# Reading an Antibody Interface on a HEAT Repeat Protein

An arginine on the target's helical surface is the most distinctive residue of this site: a long, positively charged side chain near a patch made mostly of small alanines and glycines. The target is the HEAT repeat domain-containing protein from Nocardioides, and the binder is an antibody Fv with one heavy and one light variable domain. Both the structures and the verdicts on whether binding rises, falls or holds steady come from computation, not measurement.

Target: MPQRGHADVRMLMPRVGQDDGVTEETWEDRVAEAQMLAAKAGAAGADAQLVALLLDSDDTAVTLRTALALLEQRTPSALRVVVAAAASADENQGDWLGDAVNWFRASSLGNDDEFLRKTLGALAQDPDEDCALAARELAVWSGLV

Starting design: VH: QVQLVQSGGGLVKPGGSLRLSCAASGFTFSTYAMSWIRQAPGKGLEWVSDINADGTSTEYADFVKGRLTISRDNVKNSMYLHMNSLRVEDTAVYYCARSIGGFEVWGQGTLVTVSA VL: EIVMTQSPGTLSLSPGETATLSCRASQMSIIGLVAWYQQRRGQAPRLLIYGNFHRFTDTPDRFRGSGSGTDFILTISRLEPEDFAVYYCQYVGSSVTTFGQGTKLEIK

Co-folded model of the target and the binder:
């Protein structure tokens, strides 16, 4: 990356339009991190980082790829992380999260529909209303209900 | 409603043991990581331990040094902190918390006092 | 290993003013996240902000998280009497997490 290739000897490491100190990471790097973290879904630190990646402000490819990595775990806790992000997502991010579910269903030829329906159904009954609403909306968006 | 109800605290002598309990209700407990955080009198918050949703992985702060053990029972919707070899400096209010994105649901706190 | 340093230790302001609370991490990480908590006297902490800037449910919109890298800010606009409390930042790493030492926001 051009703005990153200079920085290794530069004491000032200029920030490209930001003061966050993480300007050197690419969307491919964030996807790779998401794929590694998805196997740890259900752990406090991993879940927090996965939610942030699902809500990536710079690239919806990160959103889509992180959601797919989580769905591939085929666990309730991984799906819970996707639902948590959906509860906070803006409309565009929400559409990409729904698209991830649709892609996952298509790629597994419906073999995971029972798991998705059962798990989203349980989360739709969560007394946490933001969680319940997000789970319900994902299930409707995806045609599972 | 989403609730964490704690029990099991009390007064114990140095070197003693306690088990703290945290009973969850109103949410799908088995899909959330859970944590213990403590606060010594007049001091700030200090993370103690995390346990993942299915109970297969745990993390501990360095000061624990094997003296405290976190566990969970997803059938009973409960989490525990098993405390052994307690020291006076372990005196604190202990909070359980549900975790995703941050510690978004907290129990009411349980006082543990370690005193001769 | 990550130390979160909050400043100031105590901030004295009046209702209606804007509070700016700082939190600095001792080192940067690839996926480093900050959460902010409020603790009123005699109560358990409550989550205000997670993921650096996302408001948790029921957090008033006058609370705003910002910052990046190692420097993070909680801004509280139009202070209300109930906002005078202790505030903690938290570094949320993949395995370990740490809290800052707190900033007490007190009424002038």
């Amino acid at each position: 990356m051009p703005q990153r290739g200079h920085a290794d000897v530069r004491m000032l490491m200029p920030r490209v339009g930001q003061d966050d100190g993480v300007t050197e990471e690419t969307w491919e790097d964030r996807v790779a991190e998401a794929q590694m973290l998805a196997a740890k879904a259900g752990a406090a630190g991993a879940d927090a980082q996965l939610v942030a990646l699902l809500l990536d402000s710079d690239d919806t490819a990160v959103t889509l790829r992180t959601a797919l990595a989580l769905l591939e775990q085929r666990t309730p806790s991984a799906l819970r992380v996707v639902v948590a992000a959906a509860a906070s997502a803006d409309e565009n991010q929400g559409d990409w999260l729904g698209d991830a579910v649709n892609w996952f269903r298509a790629s597994s030829l419906g073999n995971d529909d029972e798991f998705l329906r059962k798990t989203l159904g349980a989360l739709a009954q969560d007394p946490d209303e933001d969680c319940a609403l997000a789970a319900r909306e994902l299930a409707v968006w995806s045609g599972l209900v | 409603q989403v609730q964490l109800v704690q029990s099991g605290g009390g007064l114990v002598k140095p070197g003693g043991s306690l088990r703290l309990s945290c009973a969850a209700s109103g949410f799908t407990f088995s899909t959330y990581a859970m944590s213990w955080i403590r606060q010594a009198p007049g001091k700030g918050l200090e993370w103690v331990s995390d346990i993942n949703a299915d109970g297969t992985s745990t993390e501990y702060a360095d000061f624990v040094k094997g003296r405290l053990t976190i566990s969970r029972d997803n059938v009973k919707n409960s989490m525990y902190l098993h405390m052994n070899s307690l020291r006076v400096e372990d005196t604190a209010v202990y909070y359980c918390a549900r975790s995703i994105g941050g510690f978004e649901v907290w129990g009411q706190g349980t006082l543990v006092t370690v005193s001769a | 290993e990550i130390v979160m340093t909050q400043s100031p230790g105590t901030l004295s302001l009046s209702p209606g003013e804007t509070a700016t609370l700082s939190c600095r991490a001792s080192q940067m990480s690839i996926i480093g996240l900050v959460a902010w908590y409020q603790q009123r006297r005699g109560q358990a902490p409550r989550l205000l902000i997670y993921g650096n800037f996302h408001r948790f449910t029921d957090t008033p919109d006058r609370f705003r998280g910002s910052g990046s890298g190692t420097d993070f800010i909680l801004t509280i606009s139009r202070l209300e009497p109930e906002d005078f409390a202790v505030y903690y930042c938290q570094y949320v790493g993949s395995s370990v997490t740490t809290f800052g030492q707190g900033t007490k926001l007190e009424i002038k």

Residues are numbered sequentially along each chain. The arginine is the target's Arg80. In the starting design, heavy Thr31, Tyr32 and Ile100 lie against it, while heavy Arg98, also positive, sits close by and forms a salt bridge with the target's Asp128. The small-residue patch runs from the target's Gly42 to Ala48, and the light chain covers the area around Gln49. The starting design is the first current lead.

## The third CDR loops and the alanine patch

Q: In the first trial, heavy Ser99 to Ala (CDR-H3) and light Val92 to Ile (CDR-L3) are made together. How does predicted binding respond?

A: It is improved, and the double mutant becomes the current lead. Heavy Ala99 stays against the target's Ala44, as Ser99 did. Light Val92 only grazes Ala48 and Gln49, whereas Ile92 rests firmly on Ala48 and makes a backbone H-bond to Gln49. The larger nonpolar side chain probably suits the alanine, but the trial cannot divide the credit.

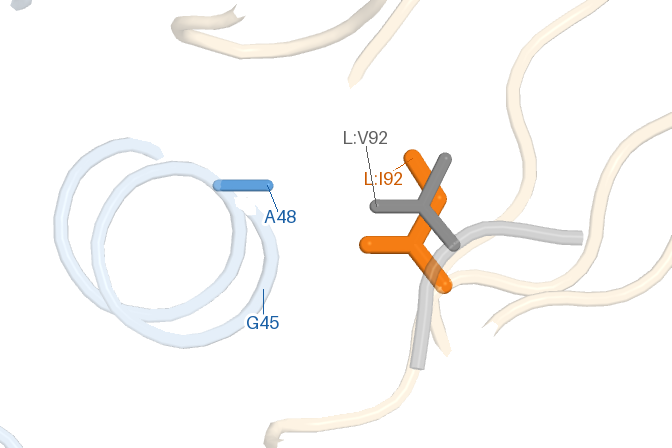
Light Val92 to Ile, old side chain gray and new one orange, with the target's Gly45 and Ala48 in blue. Dashes in these pictures mark polar contacts in a single prediction; the text goes by what most predictions agree on, which may be fewer bonds.

Q: Heavy Ile100, in CDR-H3, is mutated to Ala. Is the result superior or inferior?

A: Inferior by the score, so the current lead stays. Ile100 covers the target's Arg80, Val81 and Ala84; Ala100 makes only slight contact with Ala44, Asp47, Ala48 and Arg80. Heavy Tyr32 also loses its H-bond to Arg80, while heavy Thr31 gains a backbone H-bond to it and light Thr57 gains one to Asp130. With a single mutation here, the likely cause is lost nonpolar bulk.

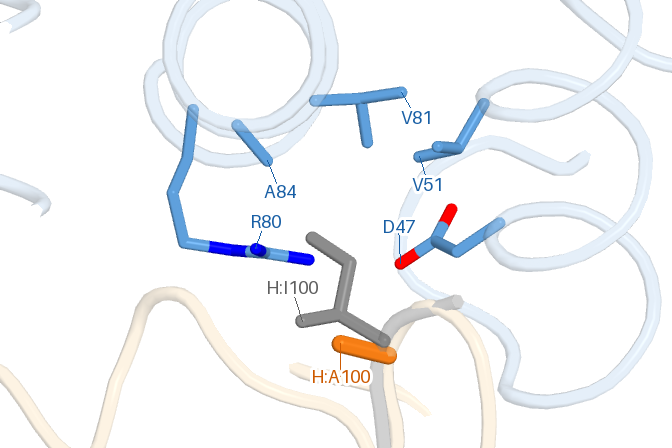
Heavy Ile100 to Ala, with the target's Asp47, Val51, Arg80, Val81 and Ala84.

Q: Heavy Gly101 to Asn (CDR-H3) is paired with light Leu33 to Ser (CDR-L1). What happens?

A: Predicted binding is essentially unchanged, and the current lead is kept. Heavy residue 101 touches the target only lightly before and after. Light Leu33 covers Ala48, Gln49 and Ala52, but Ser33 just brushes Ala52, and light Ile92 loses its backbone H-bond to Gln49. Elsewhere, light Ile30 reaches the target's Arg30, light Ile31 reaches Leu37, and light Thr57 H-bonds to Asp130. These gains may offset the losses.

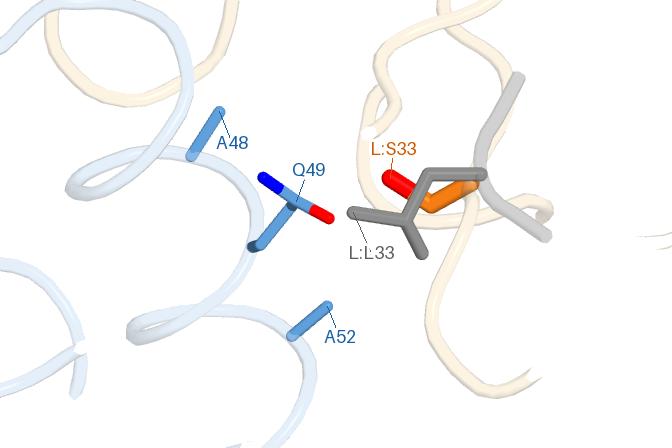
Light Leu33 to Ser, with the target's Ala48, Gln49 and Ala52.

## The light chain around Gln49

Q: Two light-chain isoleucines are shortened: Ile31 to Val in CDR-L1 and Ile92 to Val in CDR-L3. Does the trial displace the lead?

A: No; predicted binding is reduced. Ile31 lies against the target's Glu33, Gln49 and Leu53, while Val31 keeps only light contact with the first two. Val92 retains the backbone H-bond to Gln49 but loses its packing against Ala48. Light Tyr50 gains contact with Leu55. The smaller side chains probably leave nonpolar surface less well covered, though the two effects are not separated.

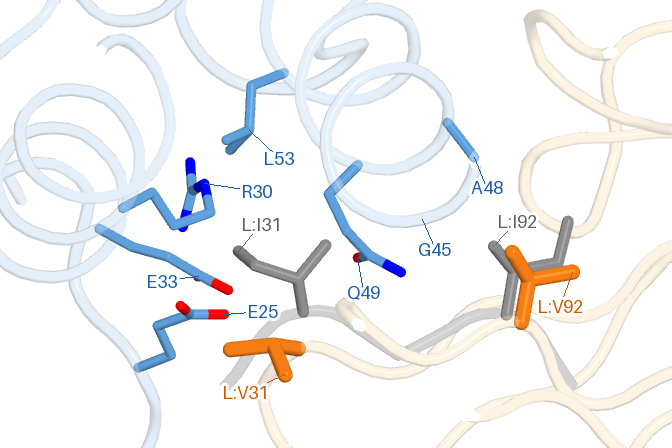
Light Ile31 to Val and Ile92 to Val, with the target's Glu25, Arg30, Glu33, Gly45, Ala48, Gln49 and Leu53.

Q: Heavy Asp50 to Thr (CDR-H2) is combined with light Gly93 to Met (CDR-L3). How does the pair fare?

A: It is far inferior by the score, and the lead stands. Before the change, heavy Asp50 sits against the target's Ala44 and light Gly93 lightly touches Gly45 and Gln49. Afterward the model gives no reliable placement, so there are no new contacts to compare. Nothing here shows which mutation does the damage.

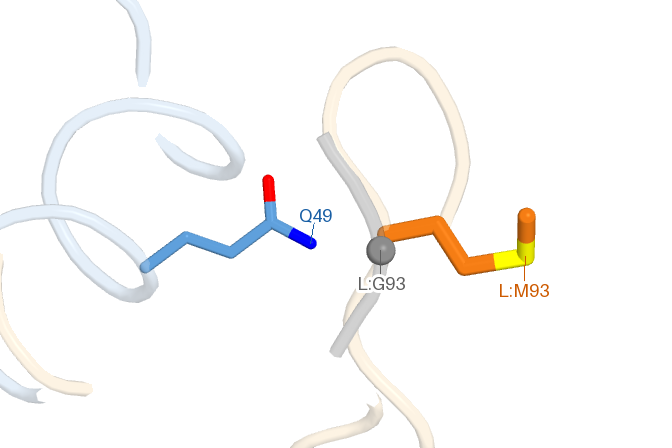
Light Gly93 to Met, with the target's Gln49.

Q: Light Tyr50 to Phe, in the framework, joins light Ile92 to Leu in CDR-L3. What is the verdict?

A: Predicted binding is reduced, so the lead remains. Tyr50 H-bonds to the target's Ser88; Phe50 lacks the hydroxyl and instead lies against Leu55. Leu92 keeps both the contact with Ala48 and the backbone H-bond to Gln49. The lost H-bond is a plausible cause, but a poorer fit of leucine is not excluded.

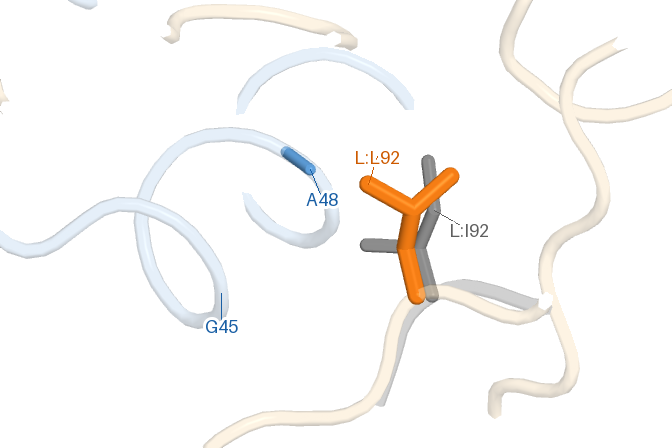
Light Ile92 to Leu, with the target's Gly45 and Ala48.

## From Arg80 across to Asp130

Q: Heavy Thr31, in CDR-H1, is mutated to Gly, which removes its side chain. Superior or inferior?

A: Superior, and it becomes the current lead. Thr31 lies against the target's Pro76 and Arg80; Gly31 instead makes a backbone H-bond to Arg80. The whole pose shifts: heavy Arg98 is no longer close to the like-charged Arg80, and heavy Ile100 gives up contact with Val81. Easing that repulsion may help, although it also eases in trials that do not improve, so it cannot be the whole story.

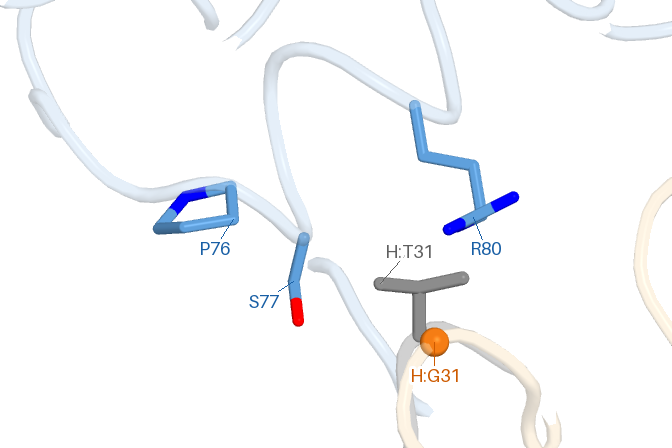
Heavy Thr31 to Gly, with the target's Pro76, Ser77 and Arg80.

Q: In the light chain, Leu33 to Ile (CDR-L1) and Thr57 to Lys (CDR-L2) are made together. What follows?

A: Predicted binding is improved, and this pair is carried forward as the lead. Ile33 keeps Leu33's contacts with the target's Ala48, Gln49 and Ala52. Thr57 barely meets Asp130, whereas Lys57 lies against it and forms a salt bridge. The pose shifts again, and light Ile31 gains Leu37. The opposite charges at position 57 offer the clearest reason, but the share of Ile33 is unresolved.

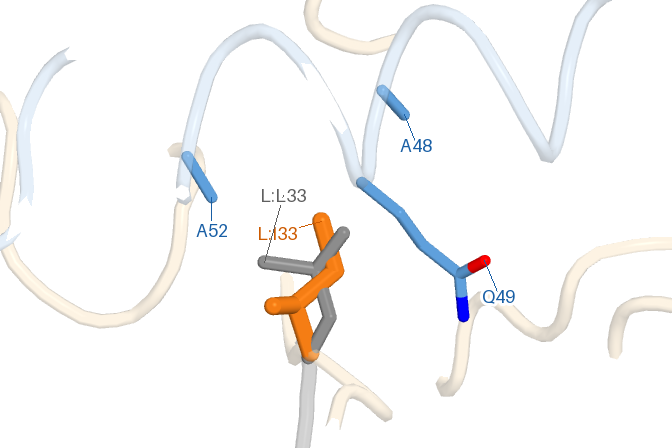
Light Leu33 to Ile, with the target's Ala48, Gln49 and Ala52.

## The light-chain loops and their neighbors

Q: Light Gly32, in CDR-L1, is mutated to Leu. Does the added side chain matter?

A: Not by the score: predicted binding is about the same, and the lead is kept. Gly32 only skims the target's Gln49, and Leu32 has no steady contact. Light Ile30 loses Glu33, and light Ile31 loses both Leu37 and its backbone H-bond to Gln49. Heavy Thr28 gains a backbone H-bond to Asp126. The contacts alone do not explain why these losses cost so little.

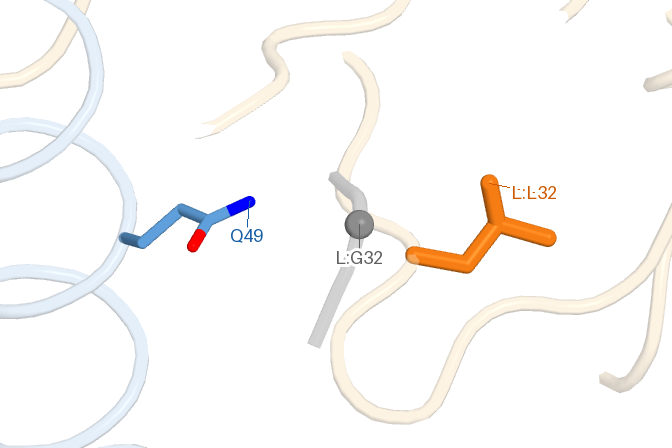
Light Gly32 to Leu, with the target's Gln49.

Q: Two neighbors in CDR-L3 change: light Ile92 to Asp and light Gly93 to Leu. How does the design score?

A: It is inferior, and the lead holds. Asp92 has only faint contact with the target's Gly45, Ala48 and Gln49, and the backbone H-bond to Gln49 disappears. Leu93 finds no steady partner. Light Ile31 loses Leu37 and its own backbone H-bond to Gln49, and light Ile33 loses Ala48. A charged side chain probably suits nonpolar Ala48 poorly, though Leu93 may contribute.

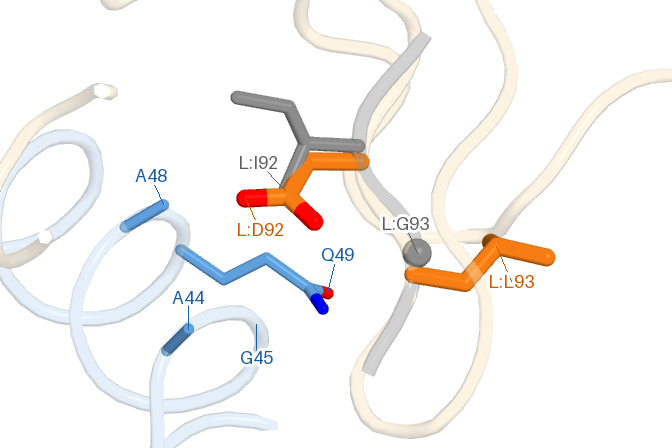
Light Ile92 to Asp and Gly93 to Leu, with the target's Ala44, Gly45, Ala48 and Gln49.

Q: Heavy Ala53 to Arg (CDR-H2) is made with light Ile31 to Tyr (CDR-L1). Do larger, more polar side chains pay off?

A: No; predicted binding is reduced and the lead stays. Arg53 keeps Ala53's contacts with the target's Gly42 and adds packing and an H-bond to Ser77. Tyr31 H-bonds to the backbone of Asp29, lies against Asp29 and Glu33, and keeps the backbone H-bond to Gln49, but it gives up Leu37 and Leu53. Light Ile30 loses Asp29 and Glu33. The new polar contacts apparently do not repay the nonpolar ones.

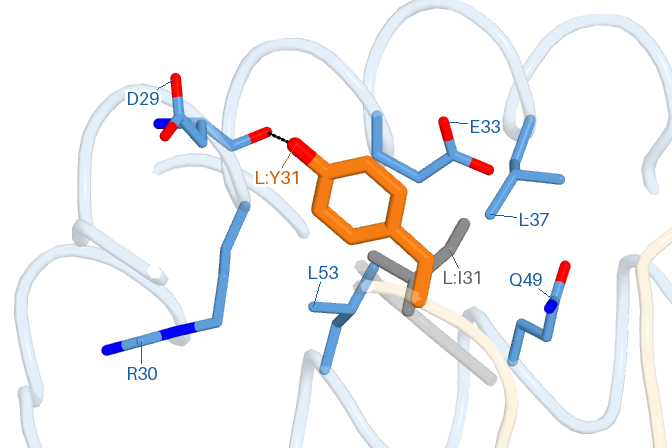
Light Ile31 to Tyr, with the target's Asp29, Arg30, Glu33, Leu37, Gln49 and Leu53.

## CDR-H3 and its light-chain partners

Q: Heavy Ala99 to Trp (CDR-H3) accompanies light Ile30 to Val (CDR-L1). What is the effect?

A: Predicted binding is greatly reduced, and the lead is retained. Ala99 rests on the target's Ala44, and light Ile30 lies against Glu25, Asp29 and Glu33. With the mutations, the model cannot settle on a trustworthy pose. Tryptophan's bulk beside Ala44 is a reasonable suspect, but the pair is not separated.

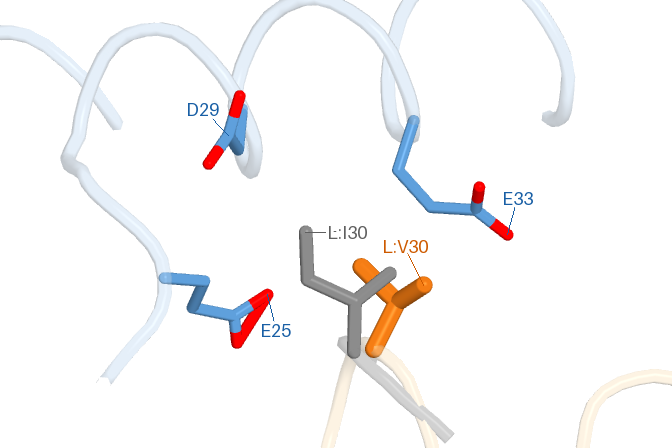
Light Ile30 to Val, with the target's Glu25, Asp29 and Glu33.

Q: Heavy Ile100, in CDR-H3, is mutated to Phe. Does a larger nonpolar group help?

A: It does not; the design is inferior by the score, and the lead stays. Ile100 covers the target's Arg80 and Ala84, while Phe100 also reaches Asp47, Val51 and Val81. Both share a backbone H-bond with Ala48. Yet light Ile30 loses Asp29 and Glu33. The local contacts do not explain the drop; the aromatic ring may disturb the fit elsewhere.

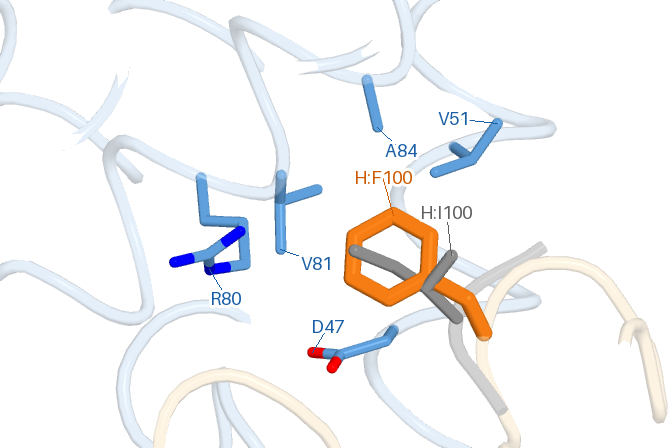
Heavy Ile100 to Phe, with the target's Asp47, Val51, Arg80, Val81 and Ala84.

Q: Heavy Ala99 to Tyr (CDR-H3) is made with light Lys57 to Arg (CDR-L2). Where does this leave the lead?

A: In place, since predicted binding is far lower. Tyr99 touches the target's Ala44, Gly45 and Ala48, more than Ala99 does. Arg57 keeps the salt bridge with Asp130 but not the packing, and light Ile31 loses Leu37. Excess bulk at position 99 is a likely problem, though Arg57 could share the blame.

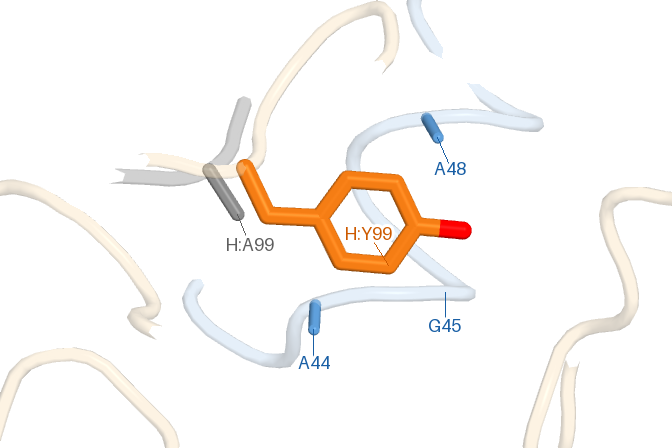
Heavy Ala99 to Tyr, with the target's Ala44, Gly45 and Ala48.

## The whole interface

The overall best is the lead from the trial of light Leu33 to Ile and Thr57 to Lys. It also carries heavy Ser99 to Ala, heavy Thr31 to Gly and light Val92 to Ile, and its predicted binding is far superior to the start.

Final design: VH: QVQLVQSGGGLVKPGGSLRLSCAASGFTFSGYAMSWIRQAPGKGLEWVSDINADGTSTEYADFVKGRLTISRDNVKNSMYLHMNSLRVEDTAVYYCARAIGGFEVWGQGTLVTVSA VL: EIVMTQSPGTLSLSPGETATLSCRASQMSIIGIVAWYQQRRGQAPRLLIYGNFHRFKDTPDRFRGSGSGTDFILTISRLEPEDFAVYYCQYIGSSVTTFGQGTKLEIK

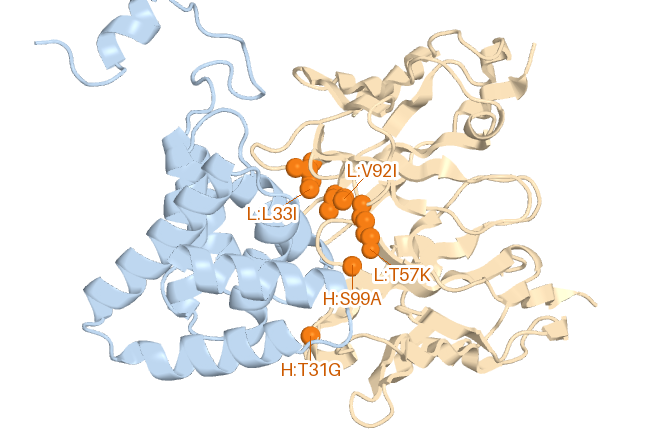
The whole final complex, target pale blue and binder pale orange, with side chains that differ from the start as orange spheres.

What does this target want from a binder? The predictions favor a compact heavy chain over the small-residue patch. Position 99 appears to want alanine against Ala44; both aromatic replacements fare far worse, though each came with a second mutation. Heavy position 100 favors isoleucine, since Ala and Phe each score lower alone. Heavy position 31 favors glycine over threonine beside Arg80.

In the light chain, positions 31 and 92 favor isoleucine near Gln49, Ala48 and the neighboring leucines; shorter, polar or charged replacements appear only in lower-scoring pairs, as does leucine at 92. Position 33 is more tolerant, because serine there, paired with another mutation, leaves the prediction unchanged. Tyr50 is worth keeping for its H-bond to Ser88, and Lys57 for its charge match with Asp130, although neither effect is isolated. Heavy Arg98, never varied, keeps its salt bridge with Asp128 throughout the design's improvement.

The predictions advise against bulk beside Ala44, charge against Ala48, and judging a mutation by its number of new contacts alone.